# Edits to a minibinder against a Micrococcaceae universal stress protein

The target was a universal stress protein from Micrococcaceae.

Target sequence: MLGLIPGLGRGGTARGVGVQGVKPVVVGVDGSVASVEALRQARVLAGLMGCPVQALMAWQRPETTWEYLPPAGFSFEEDARTRLADAVAQALGDEMASGVEQVVREGSAARVLREASRGARMLVVGNRGHGGLAGLLLGSVSSAVAAHAACSVLVVHRPAA

Starting binder: HHHLSEEERRELRREELEERIEDVEDEDEEHHGMFKRMMKHIKDRLENKGDELTEEEIEKANSQQIVLRQERMNYKDSAEEELEELEEQLEEL

The two are predicted to dock like this:
């Protein structure tokens, strides 16, 4: 059974292509309210399209003067994995989360998402990151992705309060 | 297409400034989240594994907390300064 789930349990998979040759719906996740909603909508759309879902989070090492970073035992990659798992669980619940491939990649969000779009059926992103209450304007990452992605992009707005 | 009116150019510039303000706020919130997670990691290590650490490792962990607080403060101050500049530019439109 495990080897039959696209994108899960298969080492050495082709670049961005699932087990059945079906490209996933890729969701850019940063843990914001908009990205959690993007996960929810992506799951529904992927189900209708017959595509697997991949949740993708970018992470970067700070380039600042933090010479003592990371703290002993701290991993930026593992921190990202934990944050991504929490967001997927928040969006879909623990049971449904196990059916979603979770990927972390080092790099700027715009670059990571643009590169992921080459192997995606569709890219789904929130309209904003963590801050801001304006809600109607695209953040610079969402704008850059919409302009330069190699696939269709769905921009999901945070739900009204 | 050809030329935007002065009002249209002013509105586009307003939108650009508002977008940058929101991006600065997003970046600051992300920095704050990372700061909190790293601080929690250090504190948990000292509380849960302190008996296994040398005095030198404990001193380094404490020094790291000081450095992280200073970096967070510097970043926050820089973000607030940029936000003030952007708000002034908005008021001038």
């Amino acid at each position: 059974m495990l080897g039959l789930i696209p994108g899960l349990g298969r080492g050495g998979t082709a670049r961005g292509v699932g087990v059945q040759g079906v490209k996933p719906v890729v969701v850019g996740v940063d843990g914001s309210v908009a990205s959690v909603e993007a996960l929810r909508q992506a799951r529904v759309l992927a189900g209708l399209m017959g595509c697997p879902v991949q949740a993708l989070m970018a992470w970067q090492r700070p380039e600042t003067t933090w010479e003592y970073l990371p703290p002993a035992g701290f991993s930026f990659e593992e921190d990202a994995r934990t944050r991504l798992a929490d967001a997927v669980a928040q969006a879909l619940g623990d049971e449904m989360a196990s059916g979603v491939e979770q990927v972390v990649r080092e790099g700027s969000a715009a670059r990571v998402l643009r590169e992921a779009s080459r192997g995606a059926r569709m890219l789904v992103v929130g309209n904003r990151g963590h801050g801001g209450l304006a809600g109607l304007l695209l953040g610079s990452v969402s704008s850059a992705v919409a302009a330069h992605a190699a696939c269709s992009v769905l921009v999901v707005h945070r739900p009204a309060a | 297409h050809h030329h935007l009116s002065e009002e249209e150019r002013r509105e586009l510039r307003r939108e650009e400034l508002e977008e940058r303000i929101e991006d600065v706020e997003d970046e600051d919130e992300e920095h704050h989240g990372m700061f909190k997670r790293m601080m929690k990691h250090i504190k948990d290590r000292l509380e849960n594994k302190g008996d296994e650490l040398t005095e030198e490792e404990i001193e380094k962990a404490n020094s790291q907390q000081i450095v992280l607080r200073q970096e967070r403060m510097n970043y926050k101050d820089s973000a607030e300064e940029e936000l003030e500049e952007l708000e002034e530019q908005l008021e001038e439109l």

All structures and binding outcomes here were computed predictions, with nothing measured experimentally.

## E25D + R37M + V67N

In the starting design, the initial reference, binder Arg37 formed a salt bridge with target Asp79 and lay against Arg83. Binder Glu25 grazed target Gly131 and Gly132, while Val67 had no steady partner. The candidate underperformed badly in silico and could not be placed confidently. Methionine cannot form a salt bridge, a plausible but unisolated cause.

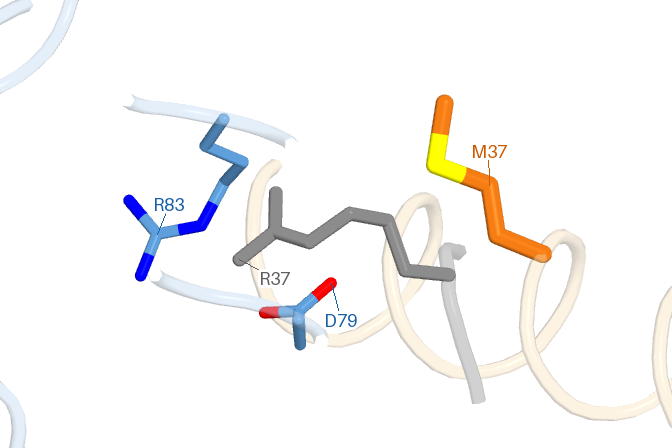
R37M overlaid on the reference pose near target Asp79 and Arg83, with the old side chain gray, the new one orange and target residues blue. In every panel, a dashed line is a polar contact in that particular model; the text counts only contacts that most of the models share.

## E19Q + R45H + Q64I

Binder Gln64 hydrogen-bonded to the backbone of target Tyr68 and rested on Pro71. Binder Glu19 brushed the target around Ser140, and Arg45 brushed Ala72. These edits were predicted to be damaging. Gln19 remained peripheral and His45 settled against target Ala72. Ile64 kept the proline contact but lost the hydrogen bond, which may have mattered in this reference.

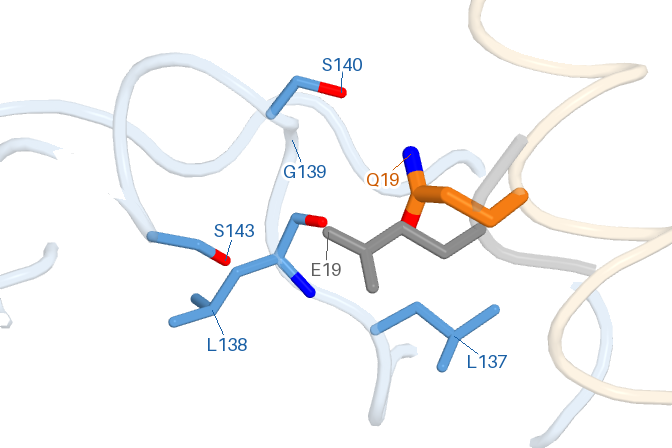
E19Q beside target Leu137, Leu138, Gly139, Ser140 and Ser143.

## H31Y + M38W + Q64F + L68M

Binder Met38 nestled among target Leu69, Pro71, Phe74 and Phe76. Binder Gln64 met target Tyr68 and Pro71, Leu68 met Leu69, and His31 had no consistent contact. The combination was predicted to be severely damaging, and no reliable complex emerged. New aromatic rings at binder positions 38 and 64 may have crowded the patch around target Pro71.

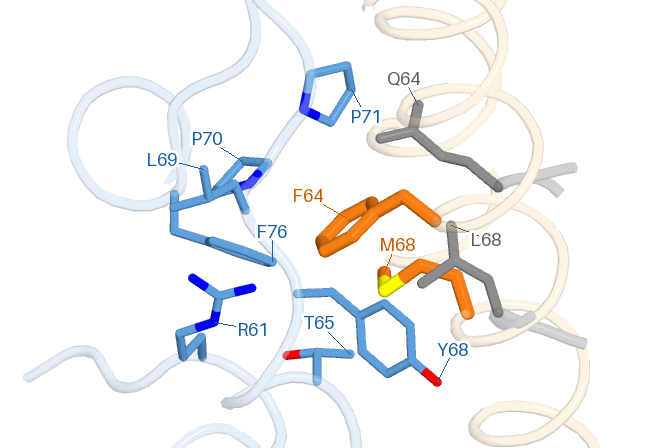
Q64F + L68M near target Tyr68, Leu69, Pro70 and Pro71.

## E15R + D26N + M34L

Binder Asp26 hydrogen-bonded to the backbone of target Gly129 and Gly131. Binder Met34 lay on target Phe74 and Phe76, and Glu15 had no steady partner. This candidate outperformed the reference in silico and replaced it.

Asn26 bonded to the backbone of target His130 and Gly131, while Leu34 kept both phenylalanines and added Pro62. Arg15 remained unengaged. An amide both donates and accepts hydrogen bonds, which probably suited the exposed loop backbone, although better packing by Leu34 could equally have contributed.

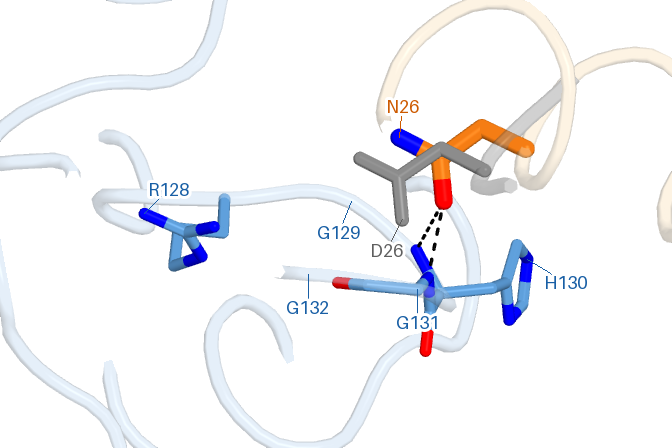
D26N against the target loop from Arg128 to Gly132.

## D23N + M38I + Q70V

Binder Asp23 hydrogen-bonded to target Ser140, Met38 touched Pro71 and Phe74, and Gln70 had no regular contact. The prediction was heavily damaging, with no dependable binding arrangement. Asparagine is a weaker hydrogen-bond acceptor than aspartate, and branched isoleucine lacks methionine's reach, so either could have been responsible.

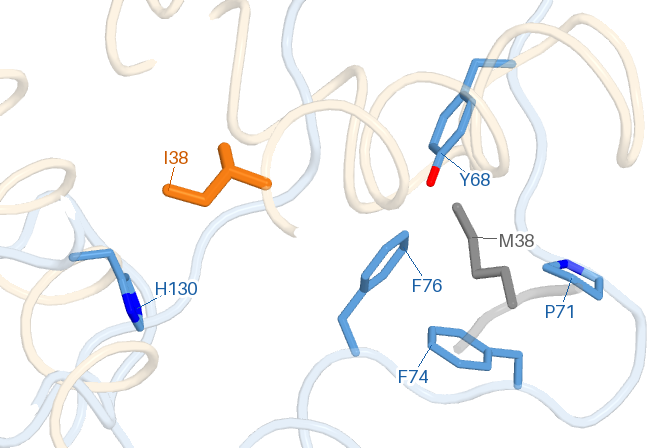
M38I overlaid on the reference pose near target Tyr68, Pro71, Phe74 and Phe76.

## E19H + R37L + V67I + Y75K

Binder Glu19 now rested on target Ser140, and Arg37 still paired with Asp79. Binder Tyr75 skimmed target Thr64, while Val67 had no stable partner. The candidate fell far below the reference in silico, leaving its position uncertain. Removing the charge that complemented target Asp79 was again a possible cause.

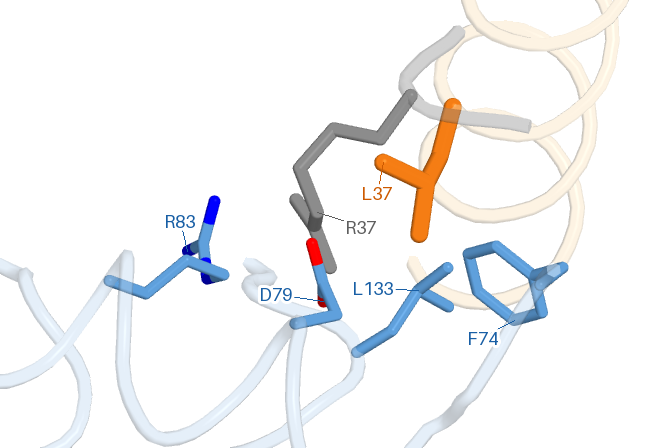
R37L with target Phe74, Asp79, Arg83 and Leu133.

## R37E + I42M + L68Q

Binder Arg37 bridged to target Asp79, Ile42 leaned on Pro71, and Leu68 lacked a steady contact in this reference. These edits were predicted to be strongly damaging, and the complex was not confidently modelled. Glu37 would have faced a like charge on target Asp79, and nearby Arg83 apparently offered no rescue, though the other edits may have shared the blame.

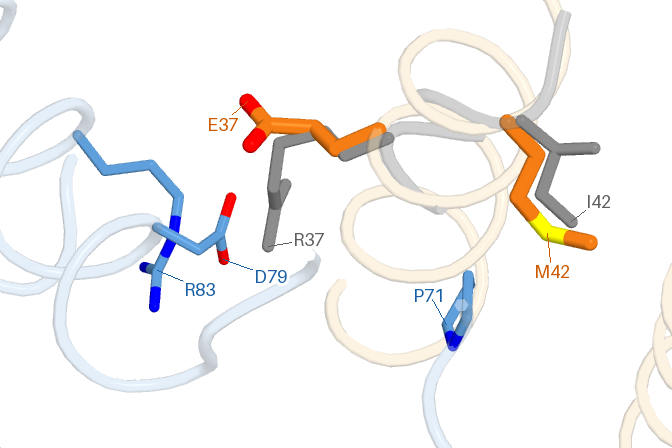
R37E + I42M overlaid on the reference pose beside target Pro71, Asp79 and Arg83.

## E29K + E30K + R45Y

Binder Glu29 lay against target His130, binder Glu30 sat near the like-charged target Asp30, and binder Arg45 grazed target Ala72. The candidate underperformed in silico. Both lysines touched target His130, Lys29 also bonding to its backbone, while Tyr45 found no lasting partner. With an apparent repulsion removed and a bond gained, the contacts did not explain the decline.

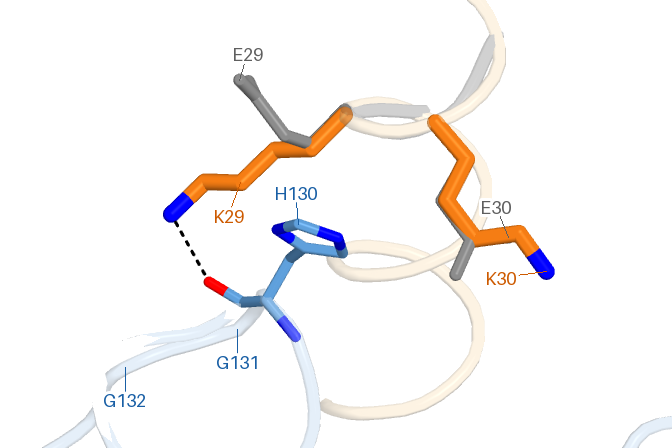
E29K + E30K beside target His130, Gly131 and Gly132.

## E22I + E29K + Q70Y

Binder Glu22 formed a salt bridge with target Arg128 and touched Gly132. Binder Glu29 met target His130, and Gln70 was unengaged. The edits were predicted to be tolerated, and the reference stayed unchanged. Ile22 turned to target Leu137 and Gly139, and binder Asp23 gained a bond to the Ser140 backbone. Neither Lys29 nor Tyr70 held a contact. The salt bridge therefore seemed replaceable, perhaps offset by nonpolar packing.

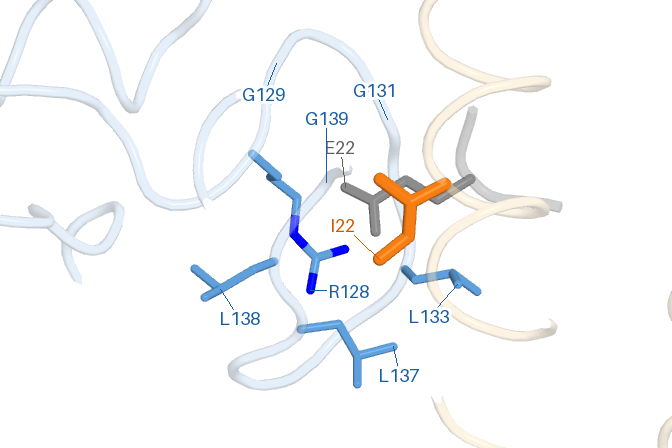
E22I among target Arg128, Leu133, Leu137, Leu138 and Gly139.

## E18L + E19M + E22N + D77K

Binder Glu18 touched target Leu133, Glu19 touched Ser140, and Glu22 paired with Arg128. Binder Asp77 had no steady partner. Predicted to be advantageous, this candidate became the reference.

Leu18 covered target Leu133 and Leu136, and Met19 spanned Gly139 and Ser140. Asn22 touched target Leu136 and bonded to the Arg128 backbone, which binder Asn26 now also engaged. Lys77 made no consistent contact. Uncharged side chains are cheaper to bury than carboxylates and probably suited this leucine-rich loop, though no single edit could be credited.

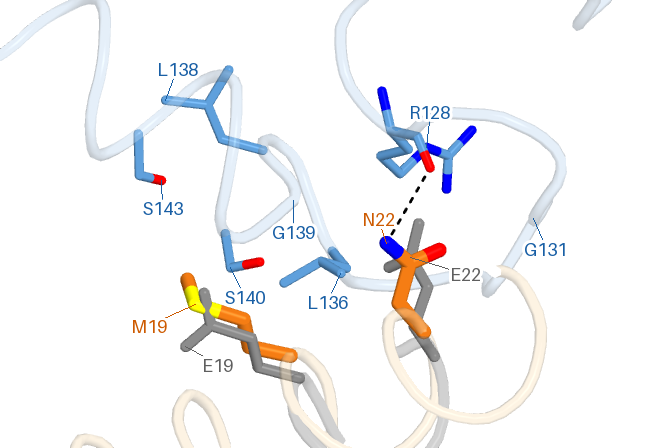
E22N + E19M near target Arg128, Leu136, Gly139 and Ser140.

## L18V + E29S + R37H + R45L

Binder Leu18 lay on target Leu133 and Leu136, Glu29 on His130, and Arg37 on Asp79 and Arg83. Binder Arg45 only skimmed target Ala72. The candidate underperformed by a wide margin in silico.

Val18 and Ser29 kept their partners, whereas Leu45 had none. His37 hydrogen-bonded to target Asp79 without a salt bridge, suggesting that a largely neutral donor was a poor substitute for arginine. Binder Asn26 also lost its bond to target Arg128, and Met38 shifted from Leu69 to Phe76.

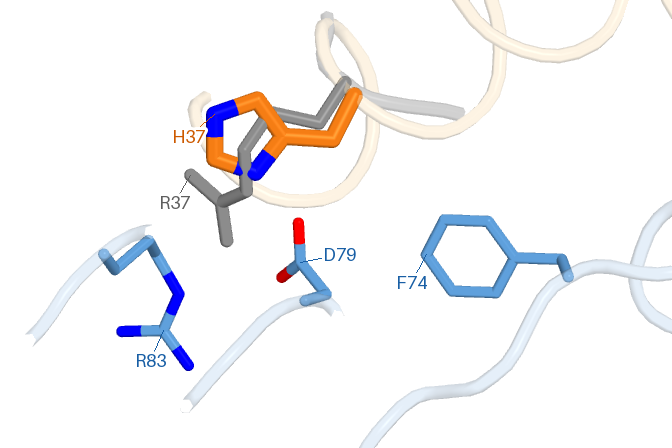
R37H beside target Phe74, Asp79 and Arg83.

## L18V + R37E + H41W + R45L

Binder His41 hydrogen-bonded to the backbone of target Ala72 and Phe74. Binder Leu18 covered target Leu133 and Leu136, Arg37 paired with Asp79, and Arg45 brushed Ala72. Severely damaging in the prediction, the edits left no trustworthy pose. Charge reversal opposite target Asp79 was one likely cause, and bulky tryptophan may have been unable to reproduce histidine's bonds.

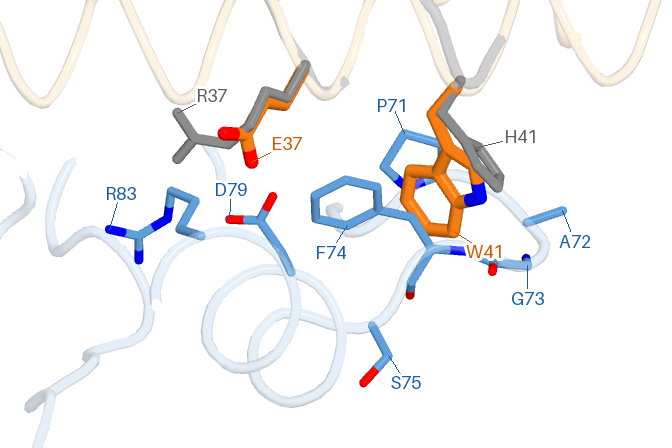
H41W + R37E overlaid on the reference pose near target Ala72, Gly73, Phe74, Asp79 and Arg83.

## L18F + E29G + E30D + L68Q

Binder Leu18 met target Leu133 and Leu136, Glu29 met His130, and Leu68 now met Trp66. Binder Glu30 remained close to target Asp30. In silico, the candidate underperformed sharply and had no convincing placement. Glycine could have destabilized the first helix, while Phe18 and Gln68 could have disturbed nonpolar packing.

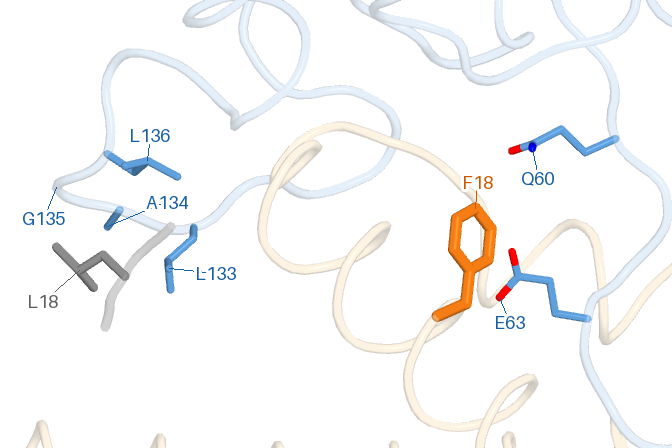
L18F overlaid on the reference pose near target Leu133, Ala134, Gly135 and Leu136.

## M19I + H31Q + Q64T + V67A

Binder Met19 touched target Gly139 and Ser140, His31 touched Trp66, and Val67 touched Tyr68. Binder Gln64 rested on target Pro71, by now without its backbone bond. This set was predicted to be tolerated but did not displace the reference. Ile19 kept target Ser140, Thr64 and Ala67 kept their partners, and Gln31 let go of Trp66. These positions appeared to allow some trimming.

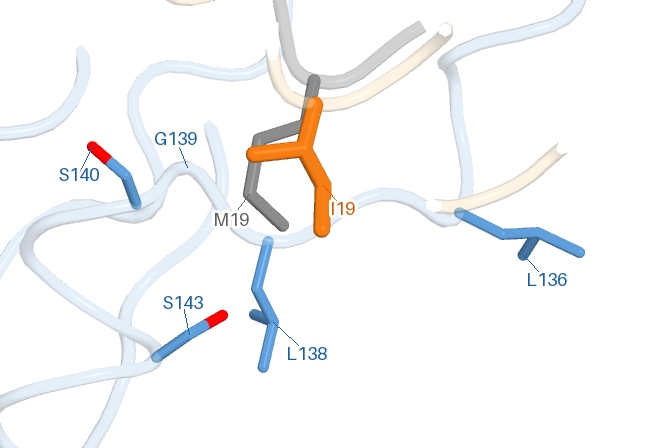
M19I near target Leu138, Gly139, Ser140 and Ser143.

## D23Q + L34V + M38Y

Binder Asp23 bonded to target Ser140, and Leu34 lay on Pro62, Phe74 and Phe76. Binder Met38 contacted target Trp66, Leu69, Pro71 and Phe74. The candidate underperformed the reference in silico.

Tyr38 spread further across the patch and bonded to the backbone of target Trp66. However, Val34 traded its partners for Trp66, Gln23 disengaged, and binder Leu18 and Met19 lost contacts. Gains at one end of the helix may have cost the fit at the other.

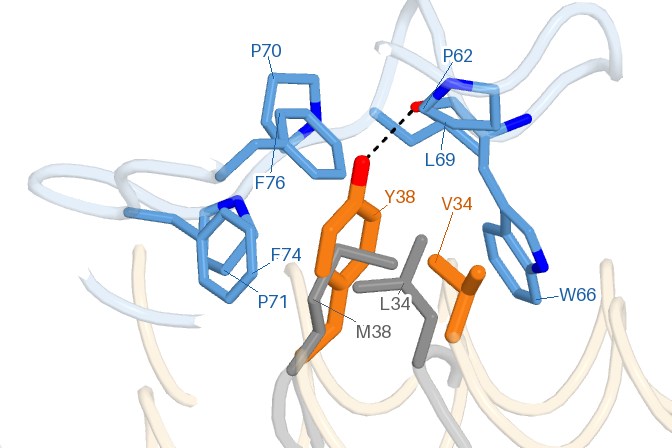
M38Y + L34V among target Pro62, Trp66, Leu69, Pro71, Phe74 and Phe76.

## The best design and what the predictions favored

The best design carried E15R + D26N + M34L and E18L + E19M + E22N + D77K. It far outperformed the start in silico, with a confidently predicted interface.

Final binder: HHHLSEEERRELRRRELLMRINDVENEDEEHHGLFKRMMKHIKDRLENKGDELTEEEIEKANSQQIVLRQERMNYKKSAEEELEELEEQLEEL

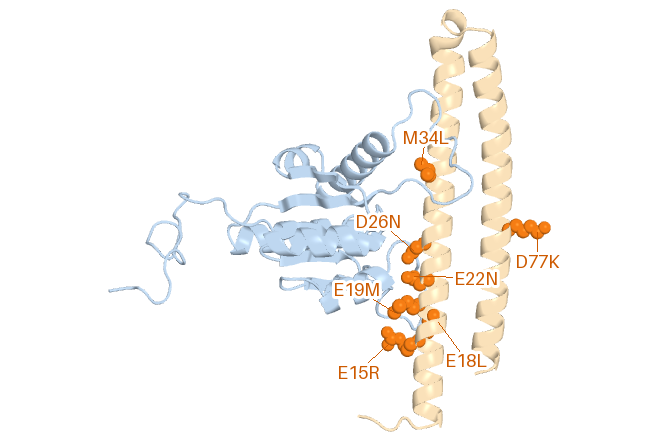
The whole final complex, with the target pale blue, the binder pale orange and side chains differing from the start as orange spheres.

Because edits always came in groups, each positional preference was an inference. Along the target stretch from Arg128 to Ser140, the predictions favored nonpolar binder residues at 18 and 19, best represented by leucine and methionine. They favored asparagines at 22 and 26 for backbone hydrogen bonds, and Asp23 to accept a bond from target Ser140.

On the target patch from Pro62 to Phe76, they favored medium-sized nonpolar side chains at binder Leu34, Met38, Ile42 and Leu68, with His41 bonding to the loop backbone. Beside this patch, they favored binder Arg37 opposite target Asp79, since every candidate that replaced it fared far worse. Binder positions 19, 31, 64 and 67 accepted some substitutions.

The predictions argued against removing the positive charge at binder position 37, exchanging Asp23 for an amide, or putting aromatic or beta-branched residues at 18 and 38. Candidates that replaced Arg45 also consistently underperformed, although its faint contact did not explain why.